User: What surface does this antibody Fv cover on its target, a cytidine and deoxycytidylate deaminase domain-containing protein?

Target: MCQQHISAFVYDKRGRLLSSGQNSYIKTHPLQARIAAEVGEPHKVFLHAEVAALVKCDWDKAHRILVTRYNKQGKPLLAKPCKVCHQIIGMTNIKIVEHT

Starting design: VH: QVQLVQSGAEVKKPGSSVKVSCKASGYTFTNNNMHWVRQAPGQGLEWIGYIIPKYGNAEYNQKFKDKATITADESTNTAYMELSSLRSEDTAVYYCARRGNGLNYWGQGTLVTVSS VL: DIQMTQSPSTLSASVGDRVTITCSASSSLQLLHWYQQKPGKAPKLLIYTADILKSGVPARFSGSGSGTEFTLTISSLQPDDFATYYCHQDQYLPYTFGQGTKVEVK

The predicted pose of the binder on its target:
């Protein structure tokens, strides 16, 4: 089973980078786990890139989030935010969700 | 401008219940969880629980699970907290607070006084 | 439960002083926040996620720290800053606050 390299980048209305984050197959995160339980997916406890980025920025200023996924060889893969990430993004002012 | 406006002070007898309201404006009510925090006279802050208005379910600090019931009404953008079987040690100021990153907006507080 | 211990519990200071308040957590945290509360008023968020200043908060306030040790600093105390300060974590249930640090006039 290949591990996926997922990164998230959060930008304000002017296109300035507010924060970035990466997923983990090892780390859990209590915000990830909390939101996962709330959306009916309590097993999704490992840190998602979107959560990692959003915990380090002002959610009122966050406007756009870019999610990237690459395999171990560095090739880009399609990355779509999951139900947990859709919920936490909704708690912010993000209007634009992009993925590669 | 986010505003959270709470109901007025209450004086209650032991054994009764009280329902505190928190009316939200200036944002989409269902986007953020609403928390309740208490502060007994001269003491610090204590987290009670929160409601998820989108789904209508709540999470509680175990200390308060048999004391507090947290609800929300989407049609009026209002969160509620009911305290049951009131005792004198339930005397406190009760705050609602909206969660962003941290509790970024707070209501003015509601004093609930429980006395014989 | 995550225990949050602030030091000092009370601090006497003069206008212009540099004020430092610490918060020690019983477990490593990333989601630590600082609030200011004046008598008869609701708490006000100052700093979120250890070191990010909330919009509209004066630049004399700053936060630092990671792991289990966190610091709130007021670089030059102003009359408006005499208040009680709380650290808070919303990472692990139940969410907890420190016991508070009262900053009062010397």
């Amino acid at each position: 089973m290949c591990q996926q390299h997922i990164s998230a980048f959060v930008y304000d209305k002017r296109g300035r980078l507010l924060s970035s984050g990466q997923n983990s197959y090892i780390k859990t995160h209590p915000l990830q786990a909390r939101i996962a339980a709330e959306v009916g997916e309590p097993h999704k406890v490992f840190l998602h890139a979107e959560v990692a980025a959003l915990v380090k920025c002002d959610w009122d200023k966050a406007h756009r989030i870019l999610v990237t996924r690459y395999n171990k060889q560095g090739k880009p893969l399609l990355a779509k935010p999951c139900k947990v990430c859709h919920q936490i993004i909704g708690m912010t002012n993000i209007k634009i969700v992009e993925h590669t | 401008q986010v505003q959270l406006v709470q109901s007025g002070a209450e004086v209650k007898k032991p054994g009764s219940s009280v329902k505190v309201s928190c009316k939200a404006s200036g944002y989409t009510f269902t986007n953020n969880n609403m928390h309740w925090v208490r502060q007994a006279p001269g003491q610090g802050l204590e987290w009670i629980g929160y409601i998820i208005p989108k789904y209508g379910n709540a999470e509680y600090n175990q200390k308060f699970k048999d004391k507090a019931t947290i609800t929300a009404d989407e049609s009026t953008n209002t969160a509620y907290m009911e305290l049951s079987s009131l005792r004198s040690e339930d005397t406190a100021v009760y705050y609602c607070a909206r969660r962003g990153n941290g509790l970024n907006y707070w209501g003015q507080g509601t004093l609930v006084t429980v006395s014989s | 439960d995550i225990q949050m211990t602030q030091s000092p519990s009370t601090l006497s200071a003069s206008v212009g002083d540099r004020v430092t308040i610490t918060c020690s957590a019983s477990s490593s945290l990333q989601l630590l926040h600082w609030y200011q509360q004046k008598p008869g008023k609701a708490p006000k968020l100052l700093i979120y996620t250890a070191d990010i200043l909330k919009s509209g908060v004066p630049a004399r306030f700053s936060g630092s720290g990671s792991g289990t040790e966190f610091t709130l600093t007021i670089s030059s105390l102003q009359p408006d800053d005499f208040a009680t300060y709380y650290c808070h974590q919303d990472q692990y249930l139940p969410y907890t606050f420190g016991q508070g640090t009262k900053v009062e006039v010397k």

Reply: It covers helical stretches bearing Pro30, Leu31, Arg34, Glu38 and Gly90, and a loop around Asp58 and Trp59. Antibody residues are marked HC (heavy chain) or LC (light chain), unmarked residues are the target's, and numbering is sequential along each chain. All structures and effects here are computed predictions, not measurements, and real binding may differ.

User: HC Arg99, in CDR-H3, only grazes Leu31 and Met91. Is HC Arg99→Glu harmful or helpful to the complex?

Reply: Helpful, by prediction, so this mutant becomes the parent. The glutamate forms a salt bridge with Arg34 and rests against Met91, though it lies near the like-charged Glu38. Replacing a positive charge near Arg34 probably relieves repulsion.

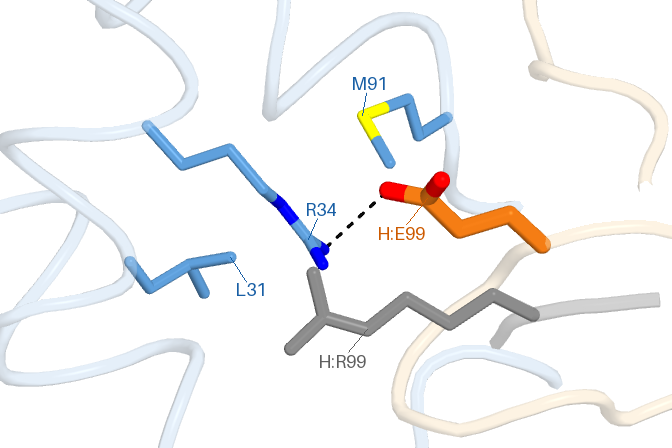
HC Arg99→Glu with Leu31, Arg34 and Met91, showing the old side chain in gray, the new in orange and target residues in blue. Here and below, any dashes link polar atoms that lie close in one sampled model; the discussion ignores those that don't recur across predictions.

User: HC Lys54 hydrogen-bonds to Gln87, while LC Ser55 bonds through its backbone to Asp58 and touches Lys61. Do HC Lys54→Gln and LC Ser55→Asp together strengthen or weaken the complex?

Reply: Neither, in the model, so the parent stays. The glutamine loses the Gln87 bond, and the aspartate pairs with Lys61 but sits near the negative Asp58. Gains and losses may cancel.

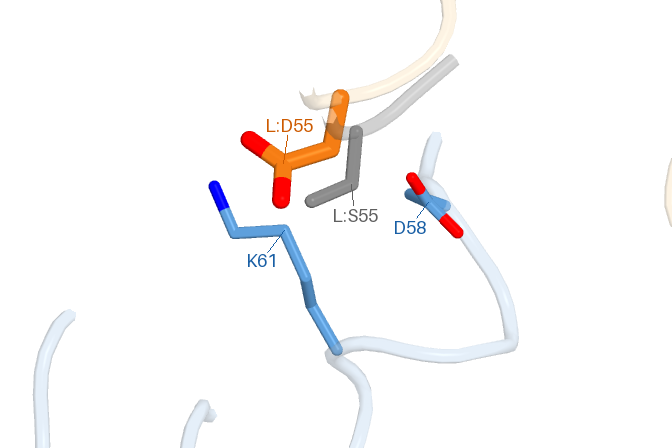
LC Ser55→Asp with Asp58 and Lys61.

User: HC Glu99 pairs with Arg34, and LC Ile52 in CDR-L2 leans on Lys56. Is HC Glu99→Ser with LC Ile52→Met deleterious to binding?

Reply: No, it is predicted to be neutral, and neither is kept. Serine gives up the salt bridge, while methionine still meets Lys56. Perhaps removing arginine mattered more than adding glutamate, although the methionine could mask a loss.

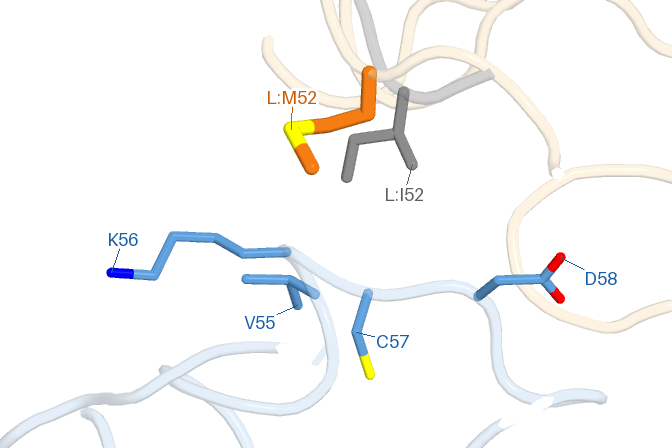
LC Ile52→Met with Val55, Lys56, Cys57 and Asp58.

User: HC Asn101 lies against Trp59. Is binding lower or higher after HC Asn101→Gln?

Reply: Predicted binding is essentially the same. The longer amide keeps Trp59 and hydrogen-bonds to the backbone of Leu54, Cys57 and Trp59. However, LC contacts with Cys57 and Lys61 disappear, possibly offsetting that.

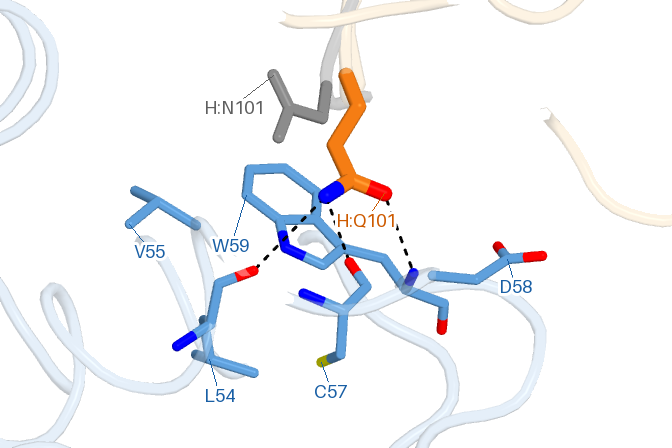
HC Asn101→Gln with Leu54, Cys57 and Trp59.

User: The parent keeps that asparagine beside Trp59, then. Will the target be bound less tightly after HC Asn101→Thr?

Reply: No, about equally tightly in the prediction, and asparagine stays. Threonine also touches Trp59, a contact that several polar side chains seem able to supply.

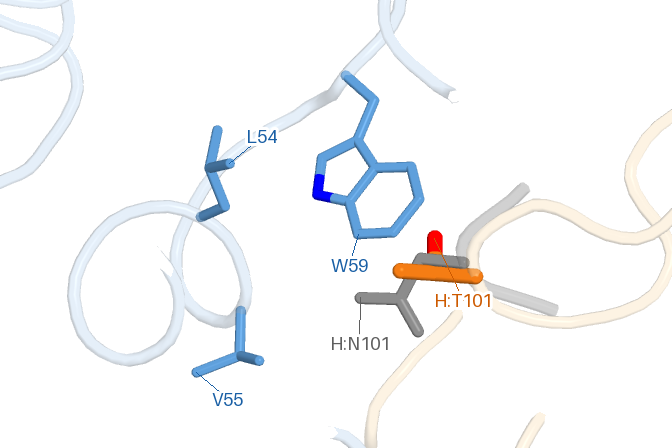
HC Asn101→Thr with Leu54, Val55 and Trp59.

User: LC Asp90, in CDR-L3, holds Arg34 by a salt bridge and a backbone hydrogen bond. Is LC Asp90→Val harmful or helpful?

Reply: The model finds it helpful, making this the new parent. The salt bridge goes, but the backbone bond remains. Elsewhere, HC Tyr50 regains contact with Glu38, HC Asn104 bonds to Asp60, and the LC Ser55 side chain bonds to Asp58. With HC Glu99 already serving Arg34, another acid may cost more to strip of water than it returns.

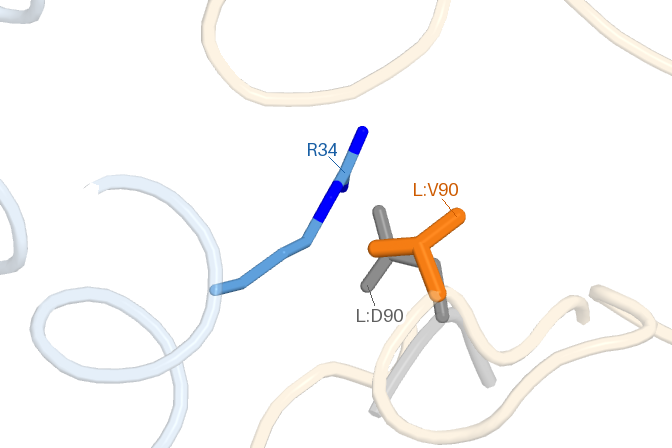
LC Asp90→Val with Arg34.

User: Framework residue LC Tyr48 rests on Cys57 and Asp58 and hydrogen-bonds to their backbone, and LC Ile52 touches Lys56. Do LC Tyr48→Phe and LC Ile52→Met strengthen or weaken the complex?

Reply: They are predicted to strengthen it, and both join the parent. Phenylalanine keeps the ring contacts without the hydrogen bonds, and methionine stays against Lys56. These contacts do not explain the gain, and neither mutation can be credited alone.

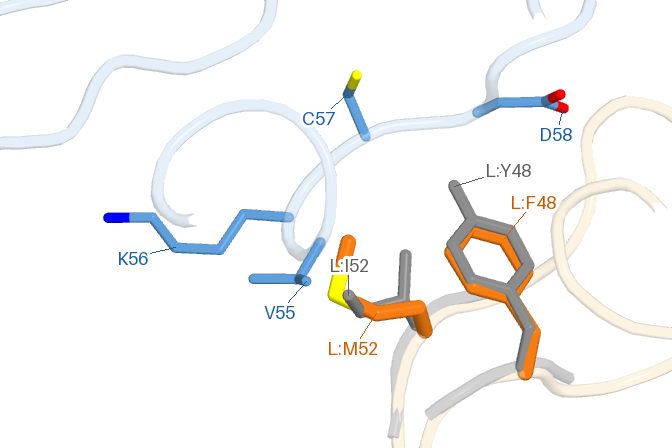
LC Tyr48→Phe and LC Ile52→Met with Lys56, Cys57 and Asp58.

User: LC Gln30, in CDR-L1, touches Pro30. Is LC Gln30→Ala deleterious?

Reply: No, the computed effect is neutral, so glutamine remains. Alanine still reaches Pro30, suggesting that the amide adds little.

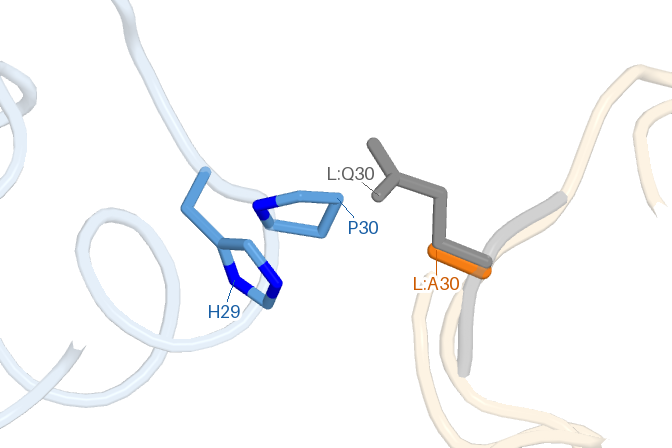
LC Gln30→Ala with His29 and Pro30.

User: LC Leu31 nestles against Pro30 and Leu31. Is binding lower or higher after LC Leu31→Lys?

Reply: Lower, the model predicts, so leucine stays. Lysine leaves both partners for His29. LC Tyr95 also loses Arg34, and HC Asn104 loses its Asp60 bond. A charged side chain probably suits this nonpolar patch poorly.

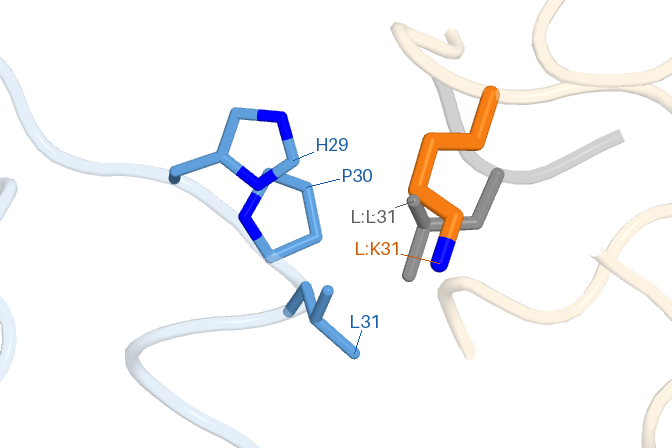
LC Leu31→Lys with His29, Pro30 and Leu31.

User: LC Ser55 bonds to Asp58 through both backbone and side chain, and touches Lys61. Will the target be bound less tightly after LC Ser55→Gly?

Reply: No, predicted binding is about as tight, and the parent is unchanged. Only the backbone bond survives, so the side chain appears dispensable.

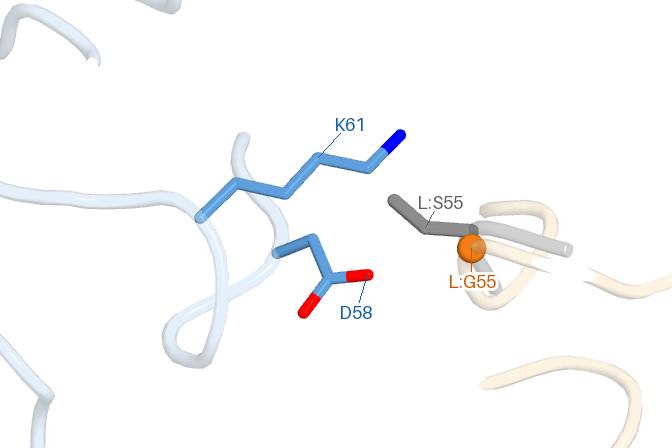
LC Ser55→Gly with Asp58 and Lys61.

User: HC Lys54 bonds to Gln87, and LC Leu31 sits on Pro30 and Leu31. Is HC Lys54→Leu with LC Leu31→Phe harmful or helpful?

Reply: Harmful in the model, so both are dropped. The new leucine cannot hydrogen-bond to Gln87, and phenylalanine meets His29 and Pro30 but misses Leu31. Lysine at LC 31 missed it too, hinting that this contact matters, though either mutation could be responsible.

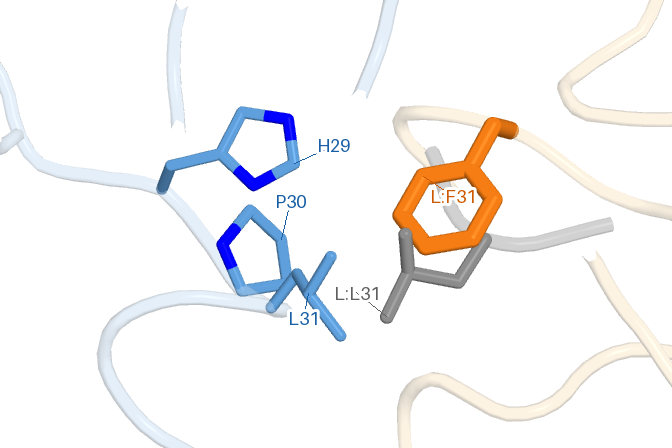
LC Leu31→Phe with His29, Pro30 and Leu31.

User: HC Ile52, in CDR-H2, lies against Glu38. Does HC Ile52→Thr strengthen or weaken the complex?

Reply: It is expected to do neither, and isoleucine stays. The smaller threonine only brushes Glu38 and Gln87, so close contact here seems to contribute little.

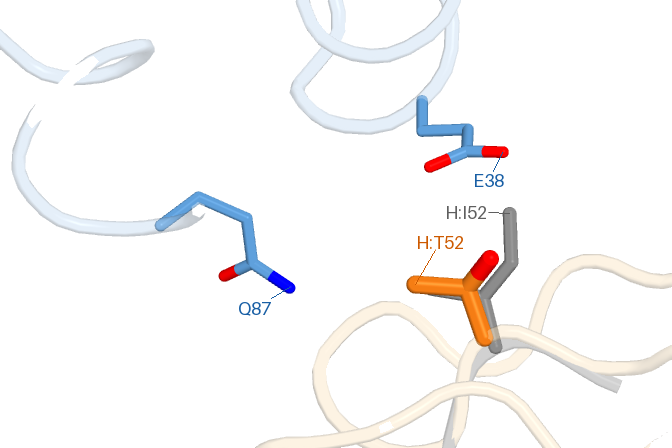
HC Ile52→Thr with Glu38 and Gln87.

User: Nearby, HC Tyr55 covers Val39. Is HC Tyr55→Ile deleterious?

Reply: No, it is neutral by prediction and is not kept. Isoleucine loses Val39 and merely skims Glu38. A new bond from the HC Asn31 backbone to Gln87 may compensate.

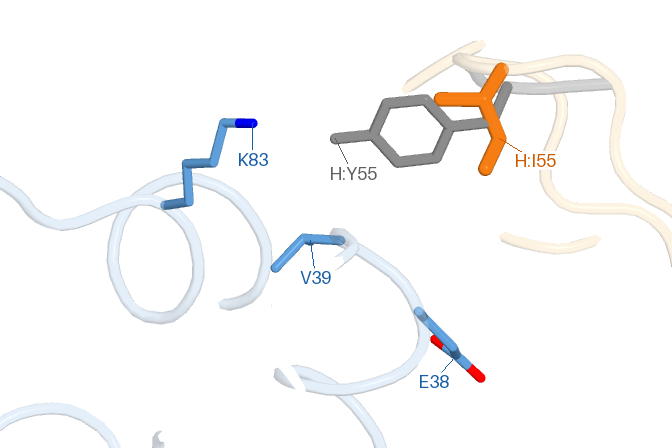
HC Tyr55→Ile with Glu38, Val39 and Lys83.

User: LC Ser55 still bonds to Asp58 and touches Lys61. Is binding lower or higher after LC Ser55→Val?

Reply: Essentially the same in the model, so serine remains. Valine touches both residues and keeps the backbone bond to Asp58. Every variant here retains that bond, which may explain the tolerance.

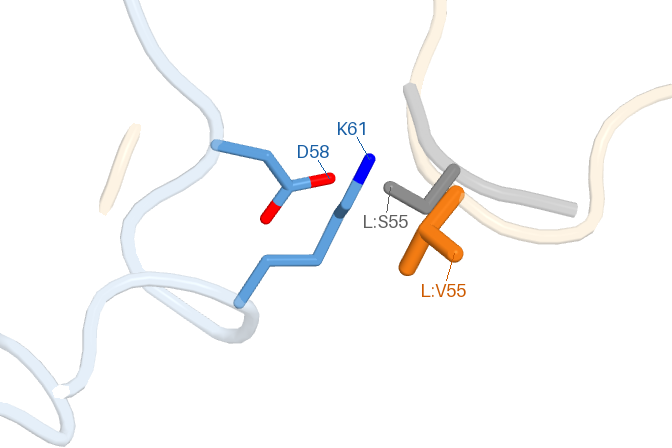
LC Ser55→Val with Asp58 and Lys61.

User: HC Gly100 grazes Trp59, and LC Gln91 rests on Pro30. Will the target be bound less tightly after HC Gly100→Pro with LC Gln91→Ser?

Reply: Yes, far less tightly by prediction, and both are discarded. The model cannot place the antibody reliably, so there are no new contacts to interpret. Proline might distort CDR-H3, or serine might be too short for Pro30; the effects cannot be separated.

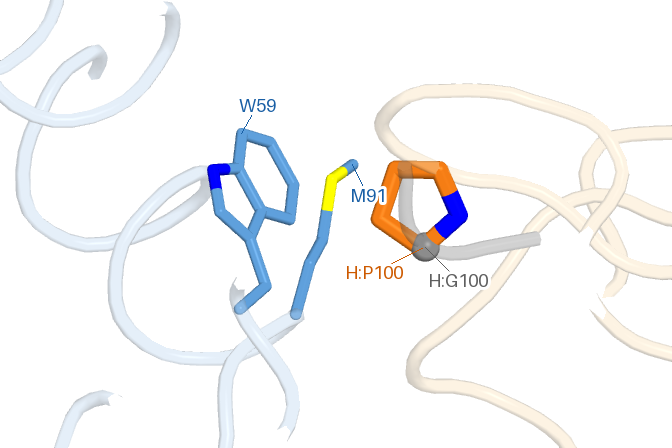
HC Gly100→Pro with Trp59 and Met91.

User: HC Asn31, in CDR-H1, touches Gly90 and hydrogen-bonds to its backbone. Is HC Asn31→Arg harmful or helpful?

Reply: Roughly neutral, as computed, and the parent stands. Arginine still touches Gly90, but that bond is lost, as is the one from HC Lys54 to Gln87. Neither seems essential.

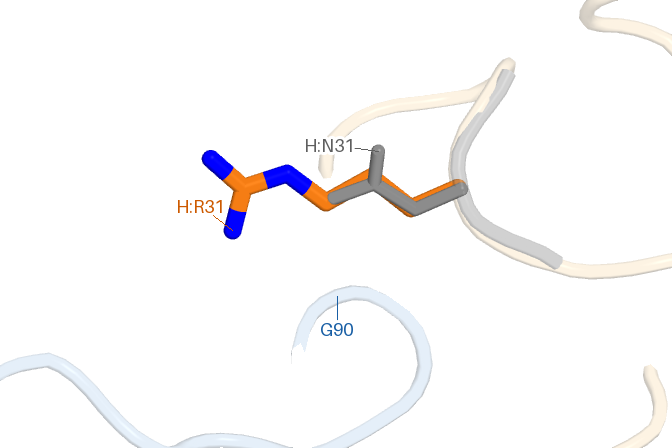
HC Asn31→Arg with Gly90.

User: HC Ile52 contacts Glu38, and LC Phe48 lies on Cys57 and Asp58. Do HC Ile52→Val and LC Phe48→Tyr strengthen or weaken the complex?

Reply: Neither, in the prediction, so they are not adopted. Valine keeps Glu38, and tyrosine restores the backbone bonds to Cys57 and Asp58. Either ring seems acceptable, which hints that LC Met52 contributed to the earlier gain, though no mutant isolates it.

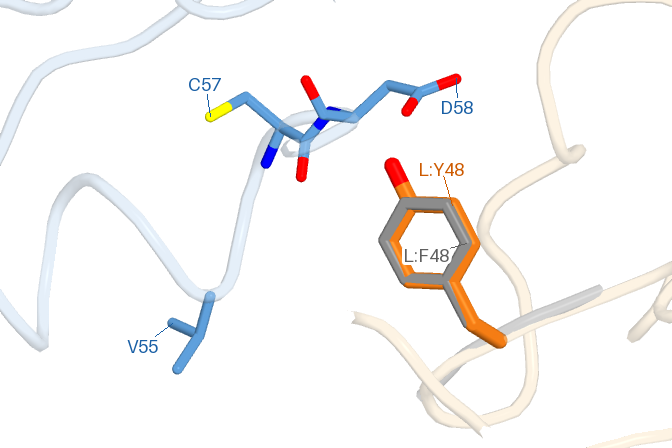
LC Phe48→Tyr with Val55, Cys57 and Asp58.

User: Which design is best overall?

Reply: The parent carrying HC Arg99→Glu, LC Asp90→Val, LC Tyr48→Phe and LC Ile52→Met. It is predicted to bind far better than the starting design, with a confidently modelled interface.

Final design: VH: QVQLVQSGAEVKKPGSSVKVSCKASGYTFTNNNMHWVRQAPGQGLEWIGYIIPKYGNAEYNQKFKDKATITADESTNTAYMELSSLRSEDTAVYYCAREGNGLNYWGQGTLVTVSS VL: DIQMTQSPSTLSASVGDRVTITCSASSSLQLLHWYQQKPGKAPKLLIFTADMLKSGVPARFSGSGSGTEFTLTISSLQPDDFATYYCHQVQYLPYTFGQGTKVEVK

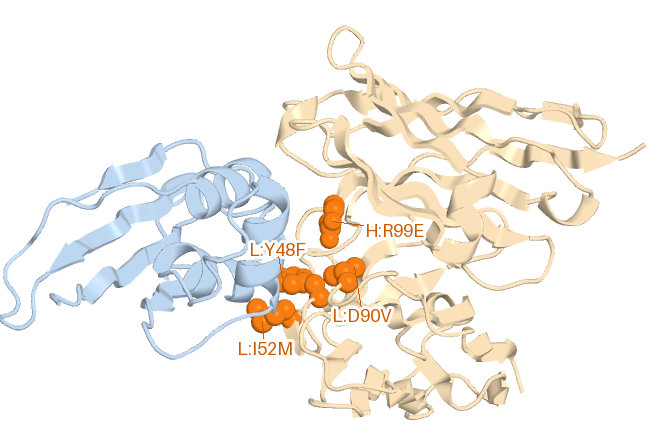
The whole final complex, with the target pale blue, the antibody pale orange and side chains that differ from the start as orange spheres.

User: What does this target want from a binder?

Reply: Around Arg34, the predictions favor glutamate over arginine at HC 99, possibly with serine as an alternative, and valine over aspartate at LC 90. LC Tyr95 also hydrogen-bonds to that arginine. On the nonpolar Pro30 and Leu31 patch, they favor leucine at LC 31.

Along the stretch from Lys56 to Lys61, they favor methionine at LC 52 together with an aromatic ring at LC 48, while HC 101 accepts several polar side chains against Trp59. In the final model, LC Lys54 forms salt bridges with Asp58 and Asp60, and HC Arg98 with Asp60. HC Asn33 and HC Tyr50 hydrogen-bond to Glu38. Those residues and LC Tyr95 are untested by mutation.

HC 31, HC 52, HC 55, LC 30 and LC 55 tolerate the substitutions tried, without gain. The predictions argue against a positive charge at HC 99 or LC 31, against HC Leu54 combined with LC Phe31, and most strongly against HC Pro100 combined with LC Ser91.